# Tuning an antibody Fv against a Roseburia transposase

The target is an ISL3 family transposase from Roseburia, or possibly one domain of it.

Target sequence: MCNCMDEVLEKMCGMENIEQVLPPIEVISERAYLEFTVKEKGKKRERKLPVLLSRCPFCGEPYDEKKKS

Starting Fv, numbered sequentially along each chain: VH: EVQLVESGGGLIQPGGSLRLSCAASGLTVSSYGMHWVRQAPGKGLEWVSVLYTNGNTNYADSVKGRFTISRNNSKNTLYLQMNSLRAEDTAIYYCARNRTFRLVSWGQGTLVTVSS VL: DIQMTQSPSSVSASVGDRVTITCRASQGIYTQLAWYQQKPGKAPQLLIYAATNLQSGVPPRFSGSGSGTDFTLTITSLQPEDFASYYCQQALNLRSWTFGGGTKVEIK

The two are predicted to dock like this:
Amino acid sequence: MCNCMDEVLEKMCGMENIEQVLPPIEVISERAYLEFTVKEKGKKRERKLPVLLSRCPFCGEPYDEKKKS
Amino acid sequence: EVQLVESGGGLIQPGGSLRLSCAASGLTVSSYGMHWVRQAPGKGLEWVSVLYTNGNTNYADSVKGRFTISRNNSKNTLYLQMNSLRAEDTAIYYCARNRTFRLVSWGQGTLVTVSS
Amino acid sequence: DIQMTQSPSSVSASVGDRVTITCRASQGIYTQLAWYQQKPGKAPQLLIYAATNLQSGVPPRFSGSGSGTDFTLTITSLQPEDFASYYCQQALNLRSWTFGGGTKVEIK
Repeated sequence: MCNCMDEVLEKMCGMENIEQVLPPIEVISERAYLEFTVKEKGKKRERKLPVLLSRCPFCGEPYDEKKKS
Repeated sequence: EVQLVESGGGLIQPGGSLRLSCAASGLTVSSYGMHWVRQAPGKGLEWVSVLYTNGNTNYADSVKGRFTISRNNSKNTLYLQMNSLRAEDTAIYYCARNRTFRLVSWGQGTLVTVSS
Repeated sequence: DIQMTQSPSSVSASVGDRVTITCRASQGIYTQLAWYQQKPGKAPQLLIYAATNLQSGVPPRFSGSGSGTDFTLTITSLQPEDFASYYCQQALNLRSWTFGGGTKVEIK
């Protein structure tokens, strides 16, 4: 597993005025995800829809299969 | 092999000053968030300070204004300058390396005793 | 600051016992929680991160669970080397990385 996300998060944690960081990482698989905001037919509120990535979005390395649920 | 070695602890009177050092090998201190964590005798862990990769810092309220975290990149060393020391600052001081919200590497600590 | 409350403060147990330690945050911290083990006279060591993930080299008898405010560290079959102090730490508030008060696991 590469360190790309870790490096991005280290820089972000140090940024002035950032008090909290919630990384776009699914906890169990440790895969990065993209989060879409969708409006579902018949629903009043928008919903966040995460899509897991198969590869690191920074370097393209495939994610480790060990942590799949 | 990552290694963090603290030094500079000792006995000091209240109101005194002391500078702790944390010499690193197997890692570059400027590439990680670096922390100081202390532990008073017989007590739990207390977070003290962090130095982020961009040079920004945060401190526990109990030490803010008295302690300064810094680094010297050419010596690959983290520092904690402690001024206006109080008896409650008596503790073992650890340096630790952050990786994504967790302290993955720790030194063995250096003892600071603040007593009359 | 986010207050971290651990319980119990100590537990006496025998080898083979199941030990459960809890950590409660004063506000929701999602899964931004780490567990550390500290053996007598030694520096702390990372045990669990992101509430549930075992650090490399940590035996599978250790497990973490929880999210939000309530978190649990479980040792399913206590071994002699597990007699130590255990600390949780929240990592949501980047301005103050507070620890819990600790739990000492002792031989009964």

All structures and binding effects here are computed estimates, untested by experiment.

## Step 1: Light-chain Q32E

Light-chain Q32, in CDR-L1, hydrogen-bonds to the backbone of target V21. The Q32E variant, modelled in complex with the target, is seemingly a weaker binder, so the starting design remains our template.

The variant has no reliable pose to inspect. Glutamate lacks glutamine's hydrogen-bond donor, which may matter while the side chain faces the target backbone.

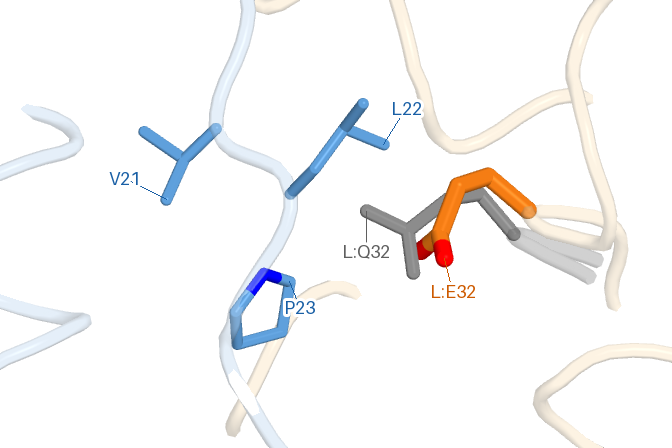
Light-chain Q32E beside target V21, L22 and P23, with the old side chain in gray, the new one in orange and the target in blue. Throughout, dashed lines are the polar contacts of just the one model drawn; the discussion ignores those that don't recur across predictions.

## Step 2: Heavy-chain R102Y

Heavy-chain R102 sits in CDR-H3 and makes no consistent contact with the target. Against the template, R102Y is predicted to lose on binding, and arginine stays.

The complex becomes uncertain, and with no direct contact to lose, the interface offers no explanation.

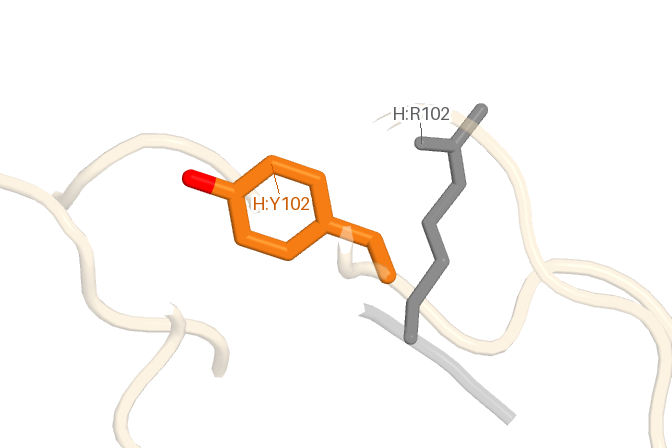
Heavy-chain R102Y, with no target residue near enough to draw.

## Step 3: Heavy-chain Y52T and T53S

In CDR-H2, heavy-chain Y52 rests against target C13 and G14, while its neighbor T53 grazes target E10 and K11. With Y52T and T53S together, predicted engagement with the target fades sharply. Neither is kept.

No convincing pose emerges. Threonine cannot cover the surface that an aromatic ring does, which makes Y52T a plausible culprit, but the pair is never separated.

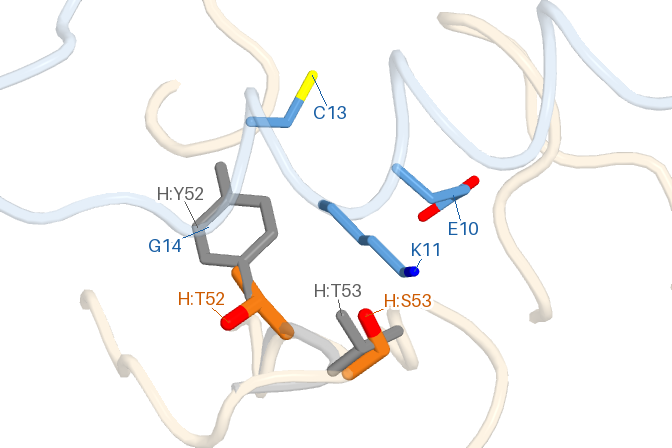
Heavy-chain Y52T and T53S, overlaid on the template's pose near target E10, K11, C13 and G14.

## Step 4: Heavy-chain F101M and light-chain T31V

Heavy-chain F101, in CDR-H3, nestles against target C13, V21 and P23. Light-chain T31, in CDR-L1, only brushes target V27. Together, F101M and T31V are expected to weaken the complex, and the template stands.

The binder's placement is again unclear. Flexible methionine may fill this hydrophobic patch less well than a rigid ring, though the loss of threonine's hydroxyl could also contribute.

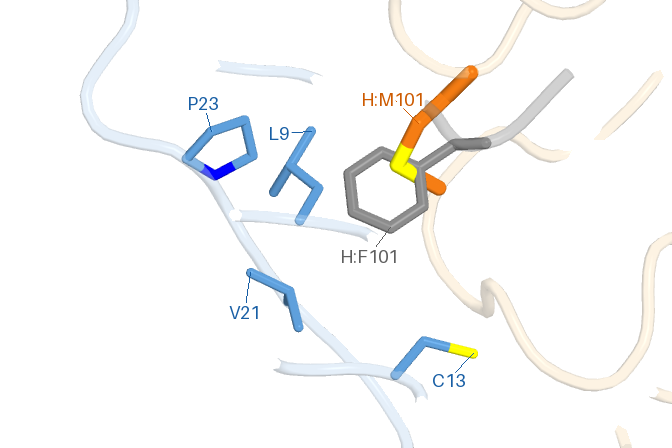
Heavy-chain F101M with target L9, C13, V21 and P23.

## Step 5: Light-chain L94I

Light-chain L94, in CDR-L3, lies against target C13, E19 and Q20, and shares a backbone-to-backbone hydrogen bond with E19. The modelled L94I variant seems no different as a binder, so leucine stays.

Isoleucine keeps the hydrogen bond and the packing on C13 and E19, but lets go of Q20. Elsewhere, light-chain Q32, Y49 and A50 pick up target L22, K67 and V27, respectively. A similar hydrophobic side chain apparently serves about as well.

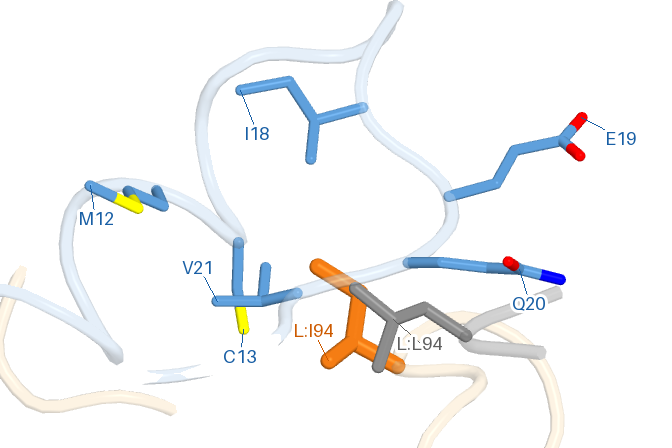
Light-chain L94I among target M12, C13 and I18 through V21.

## Step 6: Light-chain Y30G

Light-chain Y30, in CDR-L1, leans on target L22. Y30G is predicted to lose to the template on binding by a wide margin, and is dropped.

There is no dependable pose for this variant. Glycine removes the ring covering a hydrophobic target residue and may also loosen the binder's loop.

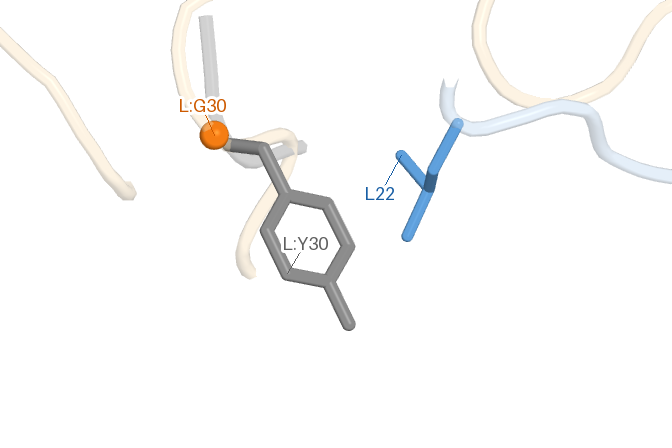
Light-chain Y30G, superimposed on the template's pose beside target L22.

## Step 7: Light-chain Y49L

Light-chain Y49 is a framework residue that both hydrogen-bonds to and presses against target E30. With Y49L, modelled engagement intensifies, and this variant becomes the template.

Leucine packs against target V27 instead, and the whole pose shifts. Heavy-chain S31 and Y32 now reach target N3. Heavy-chain Y52 and N54 leave target G14, with Y52 moving onto target E10. A smaller, nonpolar side chain suits valine and probably lets the Fv settle differently, so the benefit may be spread across the interface.

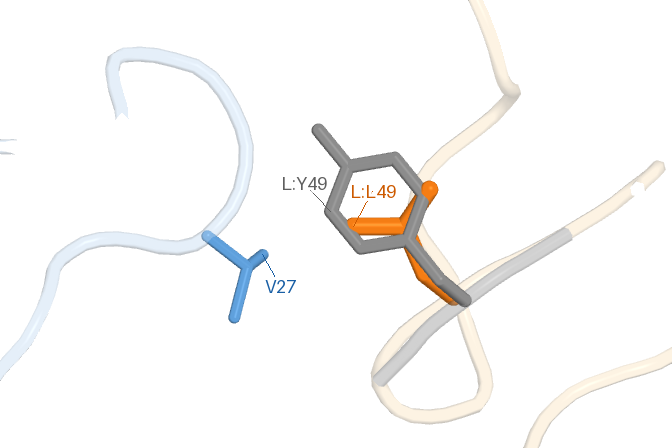
Light-chain Y49L beside target V27, with the previous binder overlaid on the new pose.

## Step 8: Light-chain Q32E

In the current template, light-chain Q32 packs against target L22 and no longer hydrogen-bonds to target V21. Here Q32E is expected to strengthen the complex, and it is carried forward.

Glutamate keeps the L22 contact, so the contacts alone do not explain the gain. The contrast with step 1 is still instructive: once the shifted pose stops using glutamine's hydrogen bond, giving it up may cost little. A mutation's effect depends on its surroundings.

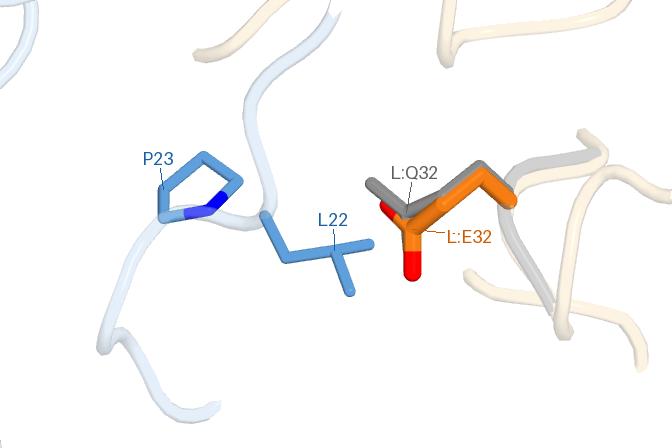
Light-chain Q32E next to target L22 and P23.

## Step 9: Light-chain L94M

Light-chain L94 now touches target M12, C13 and I18 through V21, and retains its backbone bond to E19. Modelled with the target, L94M appears to bind about equally well. The template is unchanged.

Methionine contacts just target L9 and C13, and the backbone bond disappears. Heavy-chain Y52 also loses target C13, while heavy-chain F101 loses C13 and V21. That so much can go without a clear penalty suggests leucine's many contacts contribute little overall.

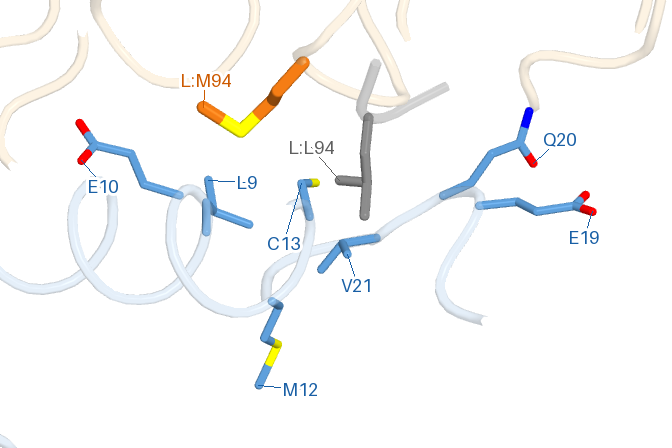
Light-chain L94M with target L9, E10, M12, C13, E19, Q20 and V21.

## Step 10: Heavy-chain T100H and light-chain L92N

Heavy-chain T100, in CDR-H3, touches target I25 and hydrogen-bonds through its backbone to target D6. Light-chain L92, in CDR-L3, rests on target Q20 and L22. Against the template, T100H with L92N wins on predicted binding, and both are adopted.

Histidine keeps the backbone bond and spreads across target M5, D6, I25 and E30. Asparagine hydrogen-bonds to target Q20 and the backbone of V21. Nearby, light-chain G28 gains a backbone bond to Q20 as light-chain L94 leaves it. Broader packing and a better polar match are both plausible reasons, and this step cannot tell them apart.

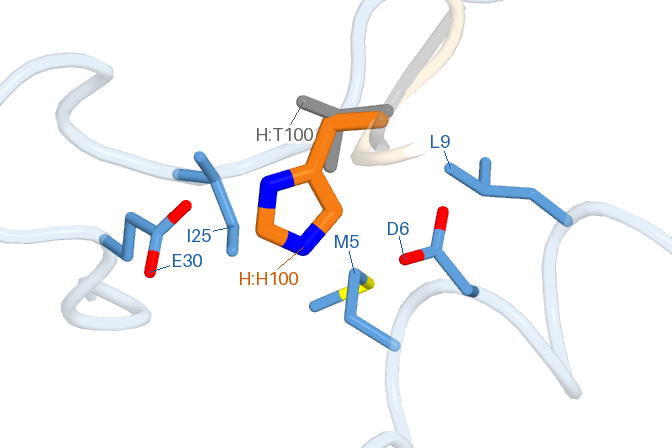
Heavy-chain T100H surrounded by target M5, D6, L9, I25 and E30.

## Step 11: Light-chain L94G

Light-chain L94 still contacts target M12, C13, I18, E19 and V21, with its backbone bond to E19 intact. The L94G variant's engagement is predicted to intensify, making it the new template.

Glycine scarcely reaches target C13, but other residues move in. Light-chain N93 hydrogen-bonds to the backbone of target M12, light-chain Y30 adds target Q20, and heavy-chain H100 adds target L9. Meanwhile, heavy-chain F101 loses target C13 and V21, and light-chain G28 loses its bond to Q20.

Leucine, isoleucine and methionine all performed similarly here. Removing the bulk may give CDR-L3 the room and flexibility to fit the target backbone more closely.

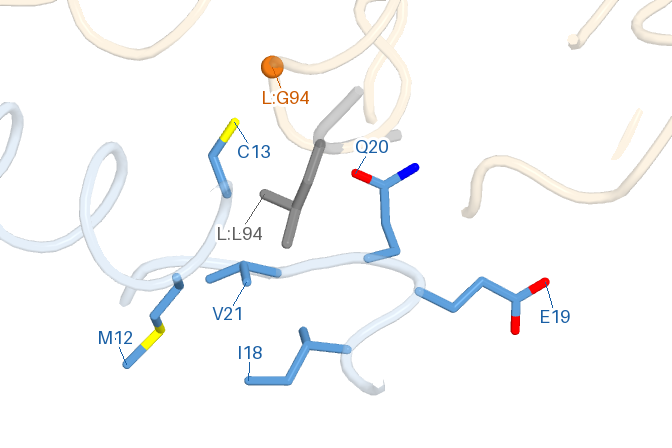
Light-chain L94G near target M12, C13 and I18 through V21.

## Step 12: Heavy-chain R102Y

Heavy-chain R102 now skims target V27. On this template, R102Y is expected to leave the complex about as stable as before, and it is not adopted.

Tyrosine makes the same marginal contact, while light-chain N93 stops packing against target Q20. The current interface may better tolerate a change that hurt in step 2, but tyrosine helps in neither setting.

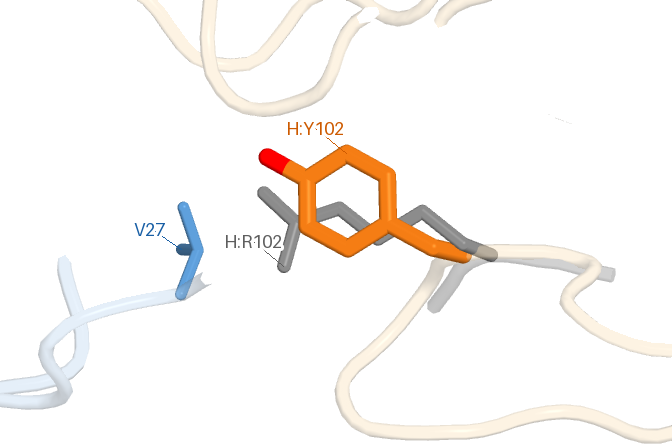
Heavy-chain R102Y alongside target V27.

## Step 13: Heavy-chain R99Y

Heavy-chain R99, in CDR-H3, forms salt bridges with target D6 and E30, packs against E30 and hydrogen-bonds to the backbone of target C2. The modelled R99Y variant is seemingly a much weaker binder, so arginine is retained.

Tyrosine still lies against E30 and hydrogen-bonds to it, but the salt bridges and the C2 bond are gone. Heavy-chain H100 also loses target L9 and E30, and light-chain N93 loses its bond to target M12. This acidic patch probably needs a positive charge, which a neutral hydroxyl cannot supply.

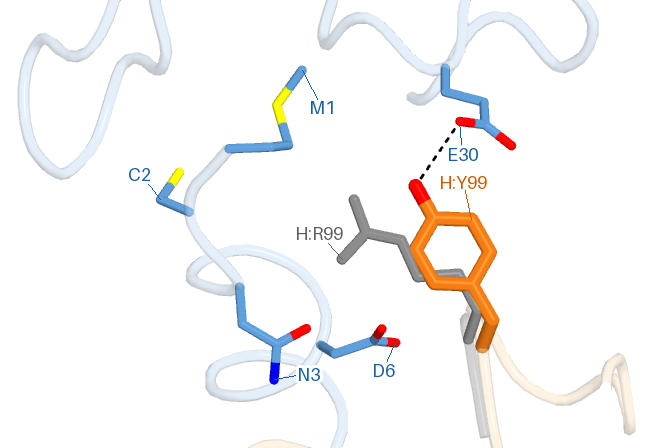
Heavy-chain R99Y with target M1, C2, N3, D6 and E30.

## Step 14: Light-chain I29Y

Light-chain I29, in CDR-L1, has only glancing contact with target Q20. Against the template, I29Y loses heavily on predicted binding and is discarded.

Tyrosine gets no better hold on Q20, and neighboring light-chain Y30 comes off target L22. Position 29 commonly points inward to support this loop, so a bulky ring may distort it. As in step 6, losing the Y30–L22 contact accompanies a large predicted penalty.

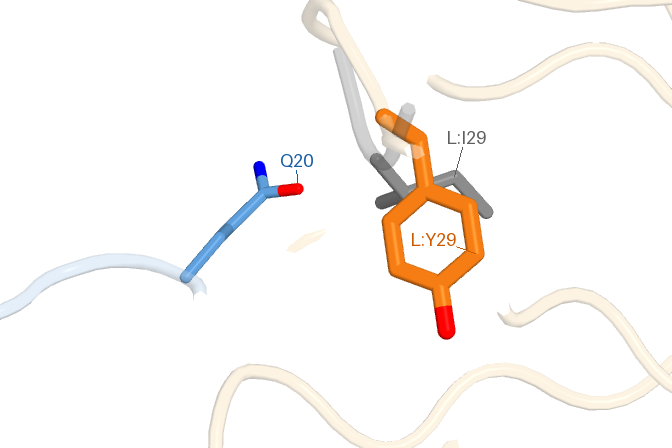
Light-chain I29Y near target Q20.

## Step 15: Light-chain S56A

Light-chain S56, in CDR-L2, just brushes target I28. With S56A, computed engagement remains roughly steady, and the template keeps serine.

Alanine makes no lasting target contact. At the rim of the interface, the hydroxyl seems to matter little.

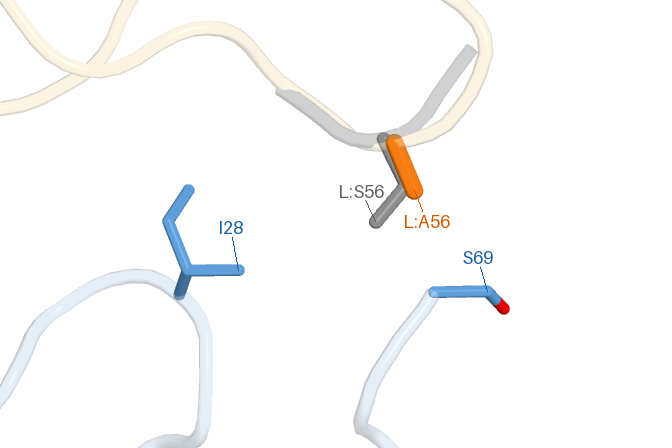
Light-chain S56A with target I28 and S69.

## What this target wants from a binder

The best design is the one from step 11, carrying heavy-chain T100H and light-chain Q32E, Y49L, L92N and L94G. It is predicted to bind far better than the starting Fv, with a confidently modelled interface.

Final sequence: VH: EVQLVESGGGLIQPGGSLRLSCAASGLTVSSYGMHWVRQAPGKGLEWVSVLYTNGNTNYADSVKGRFTISRNNSKNTLYLQMNSLRAEDTAIYYCARNRHFRLVSWGQGTLVTVSS VL: DIQMTQSPSSVSASVGDRVTITCRASQGIYTELAWYQQKPGKAPQLLILAATNLQSGVPPRFSGSGSGTDFTLTITSLQPEDFASYYCQQANNGRSWTFGGGTKVEIK

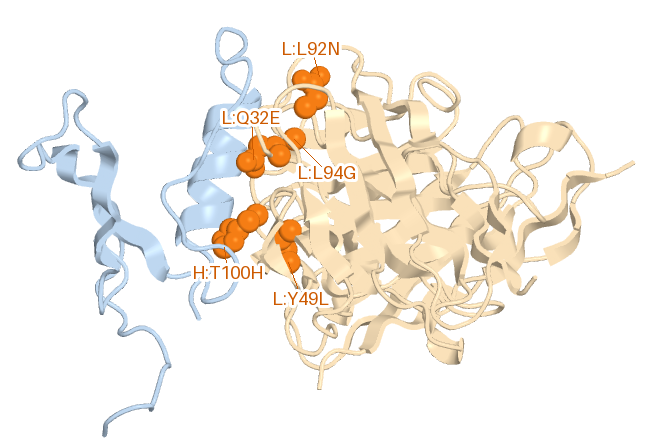
The final complex, with the target in pale blue, the binder in pale orange and the mutated side chains as orange spheres.

On the heavy chain, the predictions favor a positive charge at position 99, where arginine bridges target D6 and E30. Beside it, H100 and F101 lay their rings against the target helix around L9, while Y52, T53 and N54 gather around target E10. Support for the side chains at 52, 53, 100 and 101 comes only from paired mutations.

On the light chain, they favor an aromatic residue at 30 over target L22 and a compact hydrophobic one at 49 against target V27. Glutamate at 32 helps only after the pose shift. CDR-L3 does best with glycine at 94, alongside N93 and R95, which hydrogen-bond to the target backbone between M12 and I18. Light-chain N92 is retained, though it is not among the final model's main contacts.

The predictions argue against neutralizing heavy-chain R99, stripping the ring from light-chain Y30, enlarging light-chain I29, or shrinking heavy-chain Y52 and T53 together. The mutations tried at peripheral heavy-chain 102 and light-chain 56 offer no expected gain.